# Nanobody variants against the bacterial protein UPF0102 GW756_04185

The target is UPF0102 protein GW756_04185 from Bacteria; the sequence shown may be one domain of it. The binder is a nanobody, a single antibody domain that reaches its target mainly through three loops, CDR1, CDR2 and CDR3. Structures and outcomes alike are computed, not measured: the effect of each substitution is inferred from how a structure prediction model scores the interface.

Target sequence: MSKSKLLGAEGEDYAAYYLKLKGKEIIARNVHASGGELDIIAYDKSSDVFLLIEVKTRSDESFAQGVEAVGRSKQKKMEKAAAHFFLHILRWPQMPVYEIHALVLTAGIGNGEFNVQYYDDLS

Starting nanobody: QVQLQESGGGLVQAGGSLRLSCAASGITRGIIAAAWYRQTPGKQRERIAIIVSTVKKYYVDSVKGRFTISRDDAKNTMYLQMNSLIPEDTAVYYCNLIVLIGGQPEEFWGRGTQVTVSS

Computed backbone of the complex, before any changes:
Amino acid sequence: MSKSKLLGAEGEDYAAYYLKLKGKEIIARNVHASGGELDIIAYDKSSDVFLLIEVKTRSDESFAQGVEAVGRSKQKKMEKAAAHFFLHILRWPQMPVYEIHALVLTAGIGNGEFNVQYYDDLS
Amino acid sequence: QVQLQESGGGLVQAGGSLRLSCAASGITRGIIAAAWYRQTPGKQRERIAIIVSTVKKYYVDSVKGRFTISRDDAKNTMYLQMNSLIPEDTAVYYCNLIVLIGGQPEEFWGRGTQVTVSS
Repeated sequence: MSKSKLLGAEGEDYAAYYLKLKGKEIIARNVHASGGELDIIAYDKSSDVFLLIEVKTRSDESFAQGVEAVGRSKQKKMEKAAAHFFLHILRWPQMPVYEIHALVLTAGIGNGEFNVQYYDDLS
Repeated sequence: QVQLQESGGGLVQAGGSLRLSCAASGITRGIIAAAWYRQTPGKQRERIAIIVSTVKKYYVDSVKGRFTISRDDAKNTMYLQMNSLIPEDTAVYYCNLIVLIGGQPEEFWGRGTQVTVSS
């Protein structure tokens, strides 16, 4: 496994850990479809909402801001992968209620933790 | 190799209960959904219950309120509790898992277990 791939995997693992600490259930990771990709699908049982989550790993916290965390092009790719997951893989009759979220991780200064910036309901 | 084994089927009188079990082997992670299907002769296999996550469950109307699907991830086993059984529930019951392997979905099926509800 390349160094770049290993760092990406660490960030995605930390994102899953963070979401579990916040009471979310991880449904699927790394969902692929033609023209679509989605890092994490989670479920929030308190609101009965599925969460489509983009994970970004960065070296500088000053770069990421709320509405710019996931652009429209990326949201379309996430929605395409989600449609494949729910309608094709799970064969549900229609899309469930979902929200698009982003989880921006800044690589640690010090003991191997990430600083987390979480952006909810970007759709 | 993922393998599924159903158990708990049999003959039961109307009004009775059965609990079906589906033991999975060869799975370590990547289960995204578990489901129960049933089939009567001459008809297509029908999905009657599905569980996504540990609590998000869906049922067809004909079994809602009478059947409960559940998972025990520590044992890699899913269950179907069937209460208030009626003769129309007579069928072969199949368990189904959907697993992501290398980012691709794979489905696995059990061999089925017969449930017969006498009036």

Residues are numbered sequentially along each chain, so the nanobody numbers follow no antibody scheme. The modelled site on the target combines an apolar surface (A28, V31, F85, I89, L90, W92, P93) with charged residues: E25 and D48 are negative, R91 positive. In the starting nanobody, CDR1 residue I32 sits against target A28 and F85. In CDR2, V52 packs on target I27, L90 and W92, S53 and T54 hydrogen-bond to E25, and K56 forms a salt bridge with D48. In CDR3, I98 and P105 rest on target I89, while E107 pairs with R91.

Each variant below is compared with the reference, the best design so far. The starting nanobody is the first reference.

**Variant 1.** The substitutions are P105N/E107Q, both in CDR3. P105 packs on target I89, and E107 forms a salt bridge with target R91. The pair is predicted to be very harmful, and the reference stays. The model no longer places either new side chain with confidence, so there are no contacts to compare. A plausible reason is that glutamine lacks the negative charge that pairs with R91 and asparagine is a polar replacement beside I89, but the two effects are not separated.

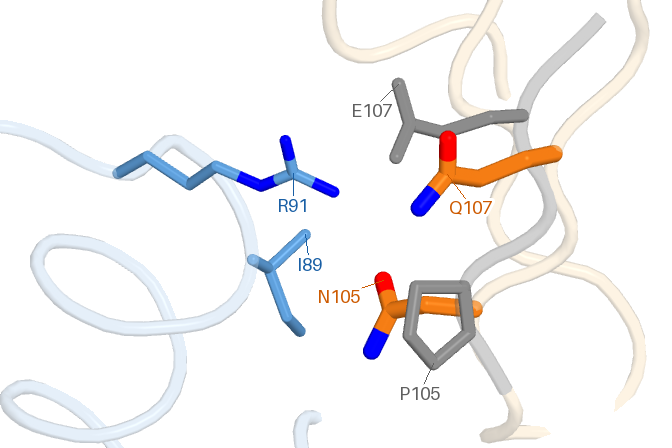
Close-up of P105N/E107Q near target I89 and R91, with old side chains gray, new ones orange and target residues blue. In every panel, a dashed line is a polar contact in that particular model; a bond that most other predictions lack is treated as absent in the text.

**Variant 2.** I32L/V52L changes one residue in CDR1 and one in CDR2. I32 packs on target A28 and F85; V52 packs on I27, L90 and W92. Predicted affinity is essentially unchanged, so the reference is kept. L32 now touches target F85 and L90, giving up A28, while L52 keeps its neighbors and adds F50. All four side chains are apolar, which probably explains why the site tolerates the exchange.

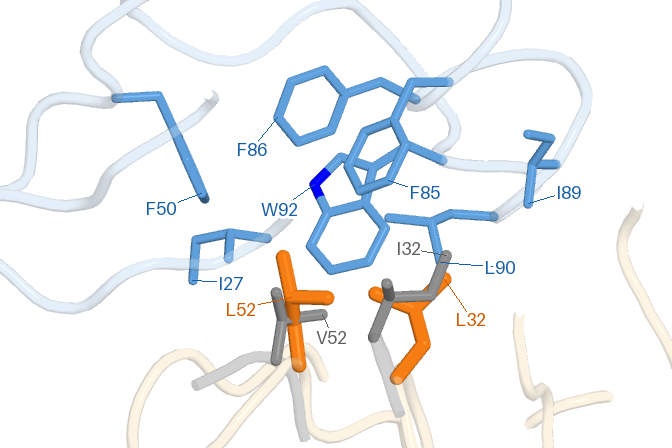
Close-up of I32L/V52L near target I27, F50, F85, F86, I89, L90 and W92.

**Variant 3.** T54S/N96R pairs a CDR2 substitution with one in CDR3. T54 hydrogen-bonds to target E25, whereas N96 has no steady contact with the target. Predicted binding is stronger, and this variant becomes the new reference. S54 keeps the hydrogen bond to E25. The R96 side chain hydrogen-bonds to the backbone of target I89 and packs on R91, despite the like charges. Nearby, L100 gains contact with target V31, though Y37 loses its hydrogen bond to R91. The longer reach of arginine may well contribute, but the gain belongs to the pair.

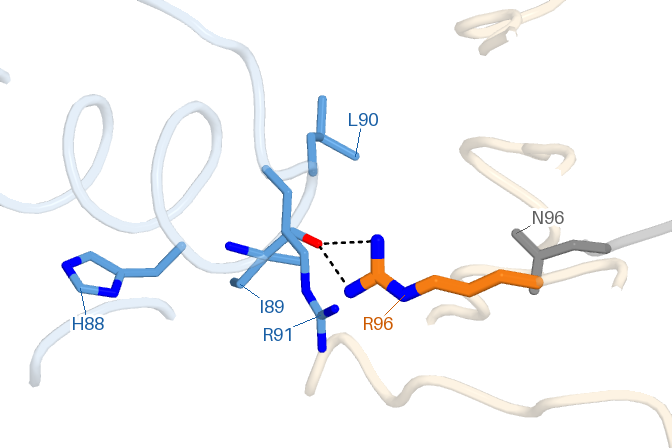
Close-up of N96R near target H88, I89, L90 and R91.

**Variant 4.** L100W/P105S alters two CDR3 positions. In the reference, L100 packs on target V31, and P105 on V31 and I89. The modelled interface deteriorates, so neither substitution is carried forward. W100 actually touches more of the target, including A28, F85 and I89, and its side chain hydrogen-bonds to the backbone of R29. S105 keeps only I89, and the neighboring G103 and Q104 lose their contacts with H32. Perhaps the bulky tryptophan disturbs the loop around it, but the smaller, polar serine could also be to blame.

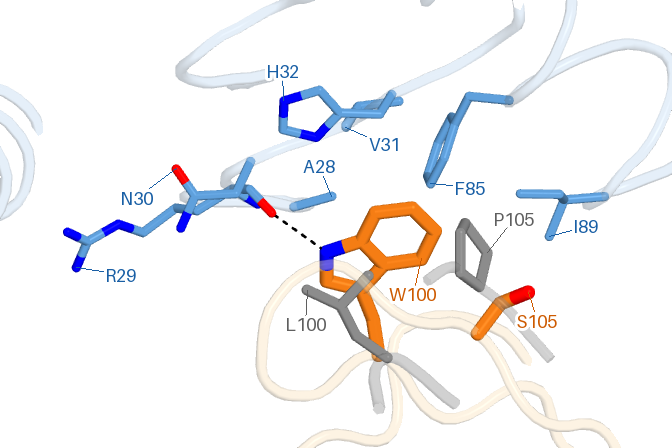
Close-up of L100W/P105S near target A28, R29, N30, V31, H32, F85 and I89.

**Variant 5.** Y58L is a single substitution in CDR2. Y58 packs on target P93. Predicted affinity increases, and L58 enters the reference. Leucine packs on target W92 instead, while Q104 loses its contact with H32. Since this substitution stands alone, the gain can be assigned to it; a likely reason is that a fully apolar side chain suits the apolar surface of W92.

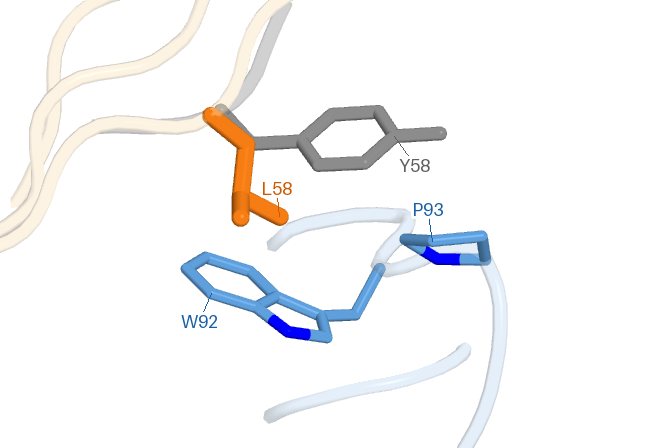
Close-up of Y58L near target W92 and P93.

**Variant 6.** K56W/I98Y joins a CDR2 substitution to one in CDR3. K56 forms a salt bridge with target D48 and packs on Y43, F50 and W92; I98 packs on I89. Predicted binding is much weaker, and the reference stands. The model finds no trustworthy placement for the new side chains. Tryptophan cannot replace the positive charge that K56 offers D48, which may be part of the cost, but the share due to I98Y is unknown.

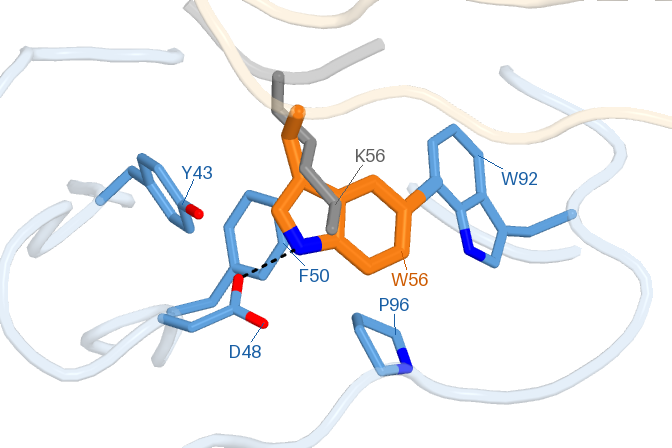
Close-up of K56W near target Y43, D48, F50, W92 and P96.

**Variant 7.** V55F/I98E again combines CDR2 and CDR3. V55 packs on target E25 and Y43, and I98 on I89. The modelled interface deteriorates sharply, leaving the reference as it was. Once more the pose is too uncertain to read contacts from. A negative charge at 98, next to apolar I89, is a reasonable suspect, though the larger ring at 55 is not cleared.

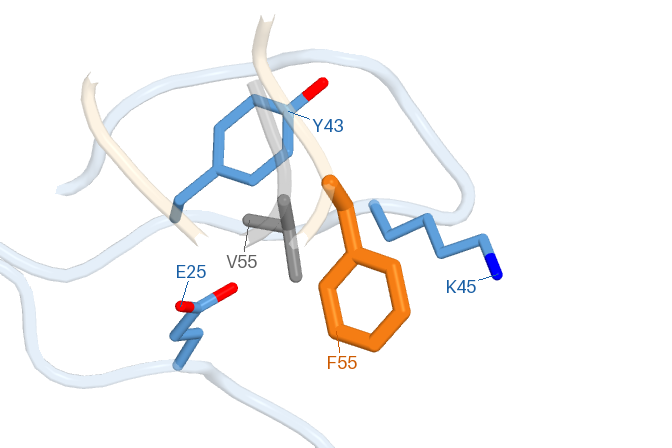
Close-up of V55F near target E25, Y43 and K45.

**Variant 8.** I32P/R96H touches CDR1 and CDR3. I32 packs on target A28 and F85, while R96 hydrogen-bonds to the backbone of I89 and packs on R91. The combination is predicted to be very harmful and is dropped. P32 retains F85 but not A28, H96 makes only slight contact with R91, and L100 loses V31. Both positions lose contacts, so this variant alone cannot say which matters more.

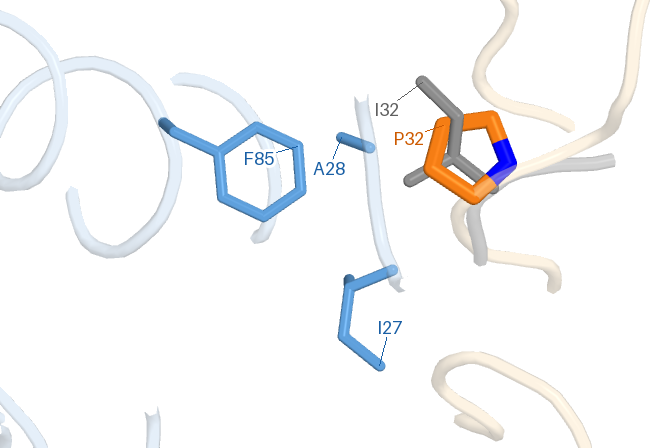
Close-up of I32P near target I27, A28 and F85.

**Variant 9.** I98V trims one CDR3 side chain. I98 packs on target I89. The substitution is predicted to be harmless, with no real change, and the reference keeps its isoleucine. V98 makes only light contact with target I89 and L90, while Q104 regains contact with H32. Valine is smaller but equally apolar, which probably keeps the cost low.

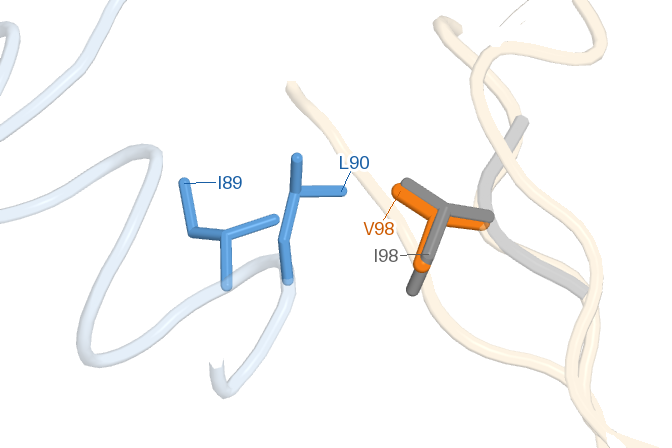
Close-up of I98V near target I89 and L90.

**Variant 10.** L100Q places a polar side chain in CDR3. L100 packs on target V31. Predicted binding holds level, so L100 remains in the reference. The Q100 side chain hydrogen-bonds to the backbone of target R29, and Q104 gains contacts with N30 and V31. Against this, I32 loses A28 and G103 loses its backbone hydrogen bond with H32. New polar contacts seem to offset the lost apolar one.

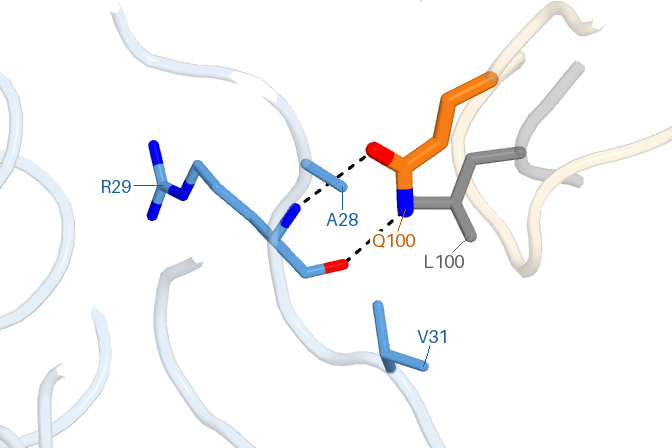
Close-up of L100Q near target A28, R29 and V31.

**Variant 11.** L58W/G103S changes CDR2 and CDR3 together. L58 packs on target W92, and the backbone of G103 hydrogen-bonds to H32. Predicted affinity is higher, and both substitutions join the reference. W58 covers target W92 and P93. S103 keeps the backbone hydrogen bond with H32, packs on that residue, and adds a side-chain hydrogen bond to the backbone of N30. A broad aromatic side chain on W92 and P93 and a small hydroxyl near N30 both look favorable, but their shares are not separated.

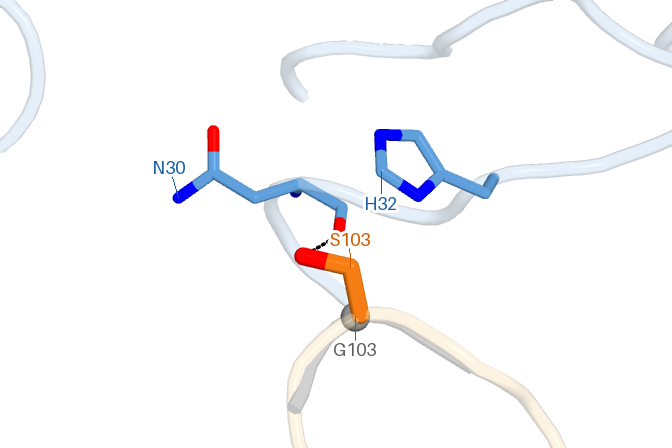
Close-up of G103S near target N30 and H32.

**Variant 12.** I50R is a lone CDR2 substitution. I50 packs on target W92. Predicted binding is far weaker, and I50 stays. The model loses confidence in where R50 sits. The likely reason is that a long, positively charged side chain suits this apolar spot poorly, with target R91 also close by.

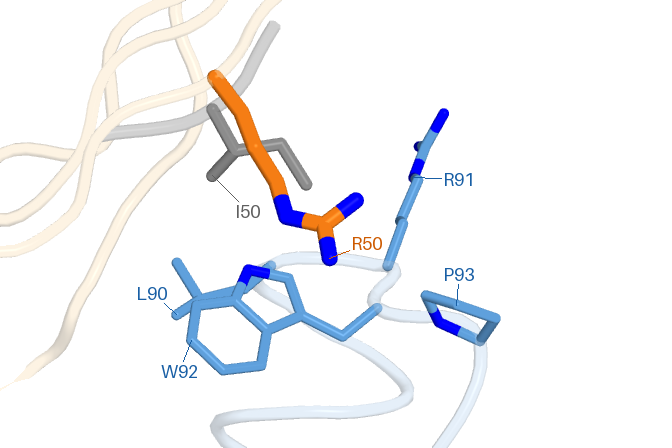
Close-up of I50R near target L90, R91, W92 and P93.

**Variant 13.** I32D returns to CDR1, where I32 packs on target A28 and F85. The substitution is predicted to be severely harmful, so the reference is unchanged. D32 holds no steady contact with the target, and in CDR3 L100 loses V31 while S103 loses its hydrogen bonds to N30 and H32. A negative charge is probably a poor match for the apolar patch that I32 covers.

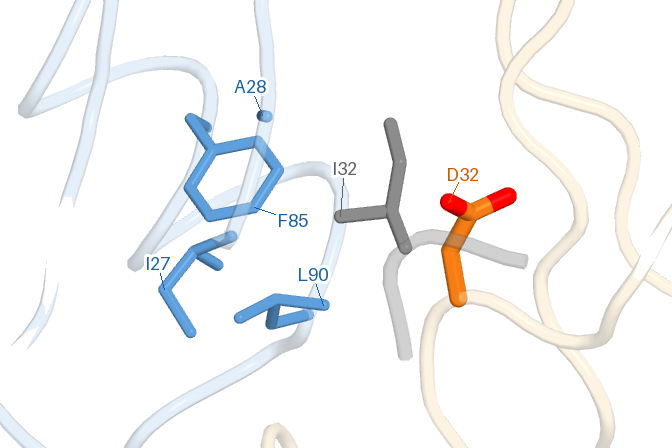
Close-up of I32D near target I27, A28, F85 and L90.

**Variant 14.** S53T/P105Q spans CDR2 and CDR3. S53 packs on target Y43, and P105 on V31 and I89. Predicted affinity drops steeply, and the pair is set aside. T53 gains contact with E25 and I27, but Q105 keeps only I89, and I32, V55 and L100 each lose a contact. Added contact at 53 evidently does not rescue the variant; the polar glutamine at 105 may contribute to the loss.

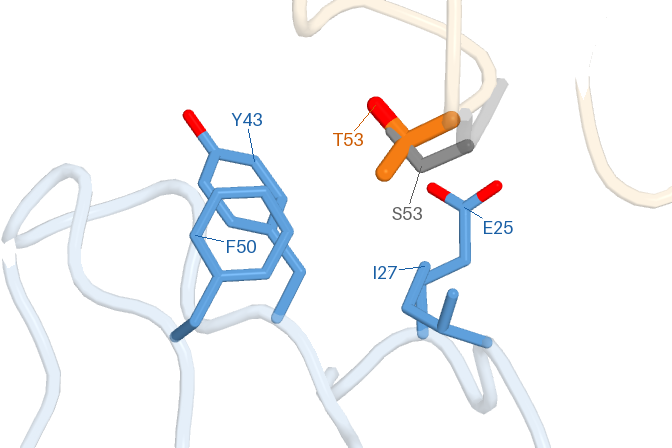
Close-up of S53T near target E25, I27, Y43 and F50.

**Variant 15.** R96H is now tried alone in CDR3. In the reference, the R96 side chain hydrogen-bonds to the backbone of target I89 and L90 and packs on R91. Predicted binding is about the same, and R96 is retained. H96 only brushes R91, but R47 gains a hydrogen bond to the backbone of L90 and I98 gains contact with that residue. These may compensate. The result also suggests that I32P did most of the damage in variant 8, although the reference has changed since.

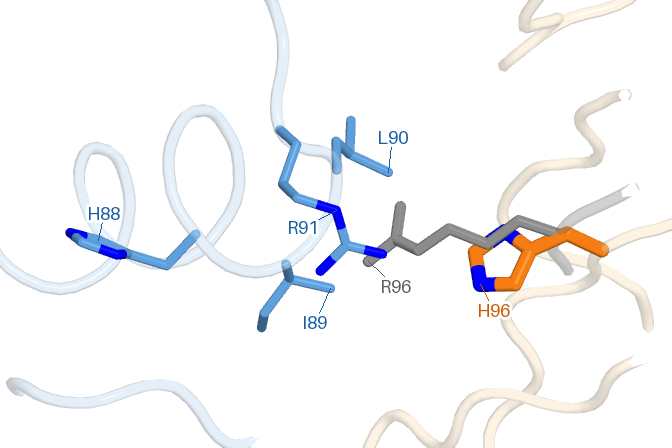
Close-up of R96H near target H88, I89, L90 and R91.

**Variant 16.** S103R/P105K puts two positive charges into CDR3. S103 hydrogen-bonds to target N30 and H32, and P105 packs on V31 and I89. The modelled interface is much worse, and the reference remains. R103 finds no steady partner. The K105 side chain hydrogen-bonds to the backbone of R29 but gives up the apolar contacts, and L100 loses V31. Long charged side chains appear ill suited here, with the blame shared.

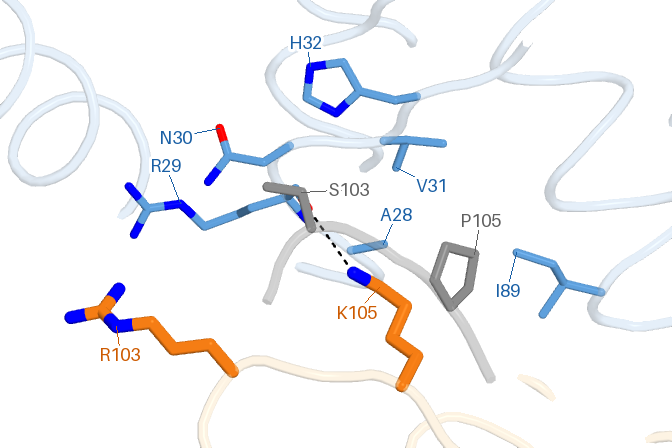
Close-up of S103R/P105K near target A28, R29, N30, V31, H32 and I89.

**Variant 17.** I50V/S54R lies entirely in CDR2. I50 packs on target W92, and S54 hydrogen-bonds to E25. Predicted binding is weaker, so the reference holds. V50 still packs on W92, and R54 even forms a salt bridge with E25. The listed contacts therefore do not explain the loss.

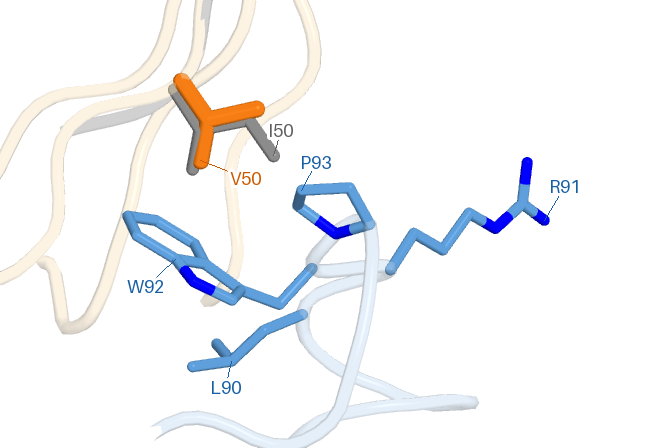
Close-up of I50V near target L90, R91, W92 and P93.

**Variant 18.** S103L/P105L tests two apolar side chains in CDR3. S103 hydrogen-bonds to target N30 and H32, and P105 packs on V31 and I89. Predicted affinity is lower, and neither leucine is kept. L103 has no steady contact. L105 packs on F85 and I89 but leaves V31, which L100 also loses. Leucine cannot supply the side-chain hydrogen bond of S103, a likely part of the cost.

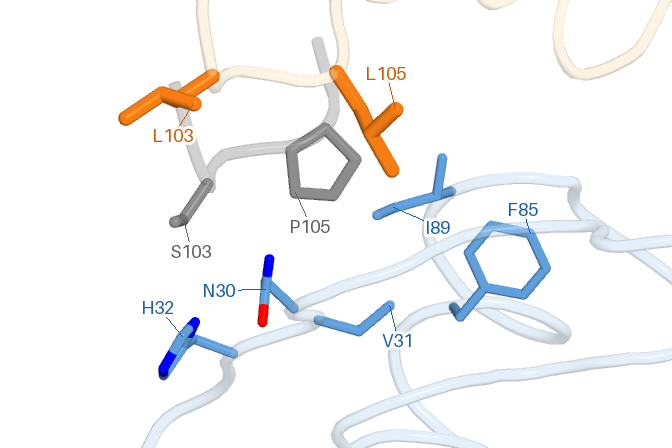
Close-up of S103L/P105L near target N30, V31, H32, F85 and I89.

The best design overall is therefore the reference set by variant 11. It differs from the starting nanobody by T54S, Y58W, N96R and G103S, and its predicted binding is far stronger than that of the start.

Final nanobody: QVQLQESGGGLVQAGGSLRLSCAASGITRGIIAAAWYRQTPGKQRERIAIIVSSVKKWYVDSVKGRFTISRDDAKNTMYLQMNSLIPEDTAVYYCRLIVLIGSQPEEFWGRGTQVTVSS

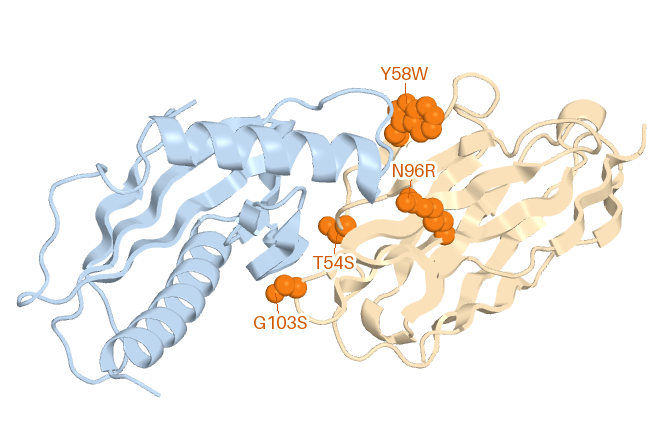
The whole final complex, with the target pale blue, the binder pale orange and the side chains that differ from the start shown as orange spheres.

**What this target wants from a binder**

The predictions favor apolar side chains facing the target's apolar surface. At position 32, isoleucine covers A28 and F85; leucine is tolerated alongside V52L, aspartate is very costly, and proline probably is too. Position 50 needs an apolar side chain against W92, and arginine there is strongly disfavored. Position 58 gains when tyrosine becomes leucine, and tryptophan, tested only together with G103S, appears better still. At 98, isoleucine or valine serves; tyrosine and glutamate appear only in failed pairs.

Polar contacts matter at the edges. A small hydroxyl side chain at 54 keeps the hydrogen bond to E25, and the salt bridge that arginine forms there brings no predicted gain in the one pair tested. Keeping K56 opposite D48 and E107 opposite R91 is the cautious choice, since the only variants that remove those charges fare badly, each with a second substitution. At 103, serine is favored over arginine or leucine, though always in combination.

P105 is best left alone: asparagine, serine, glutamine, lysine and leucine all accompany weaker predicted binding, but never as single substitutions. Positions 96 and 100 are more forgiving, since R96H and L100Q each change little. The broader caution is that more contacts do not guarantee stronger predicted binding, as L100W/P105S and I50V/S54R show. Whether any of these designs binds in reality remains unknown.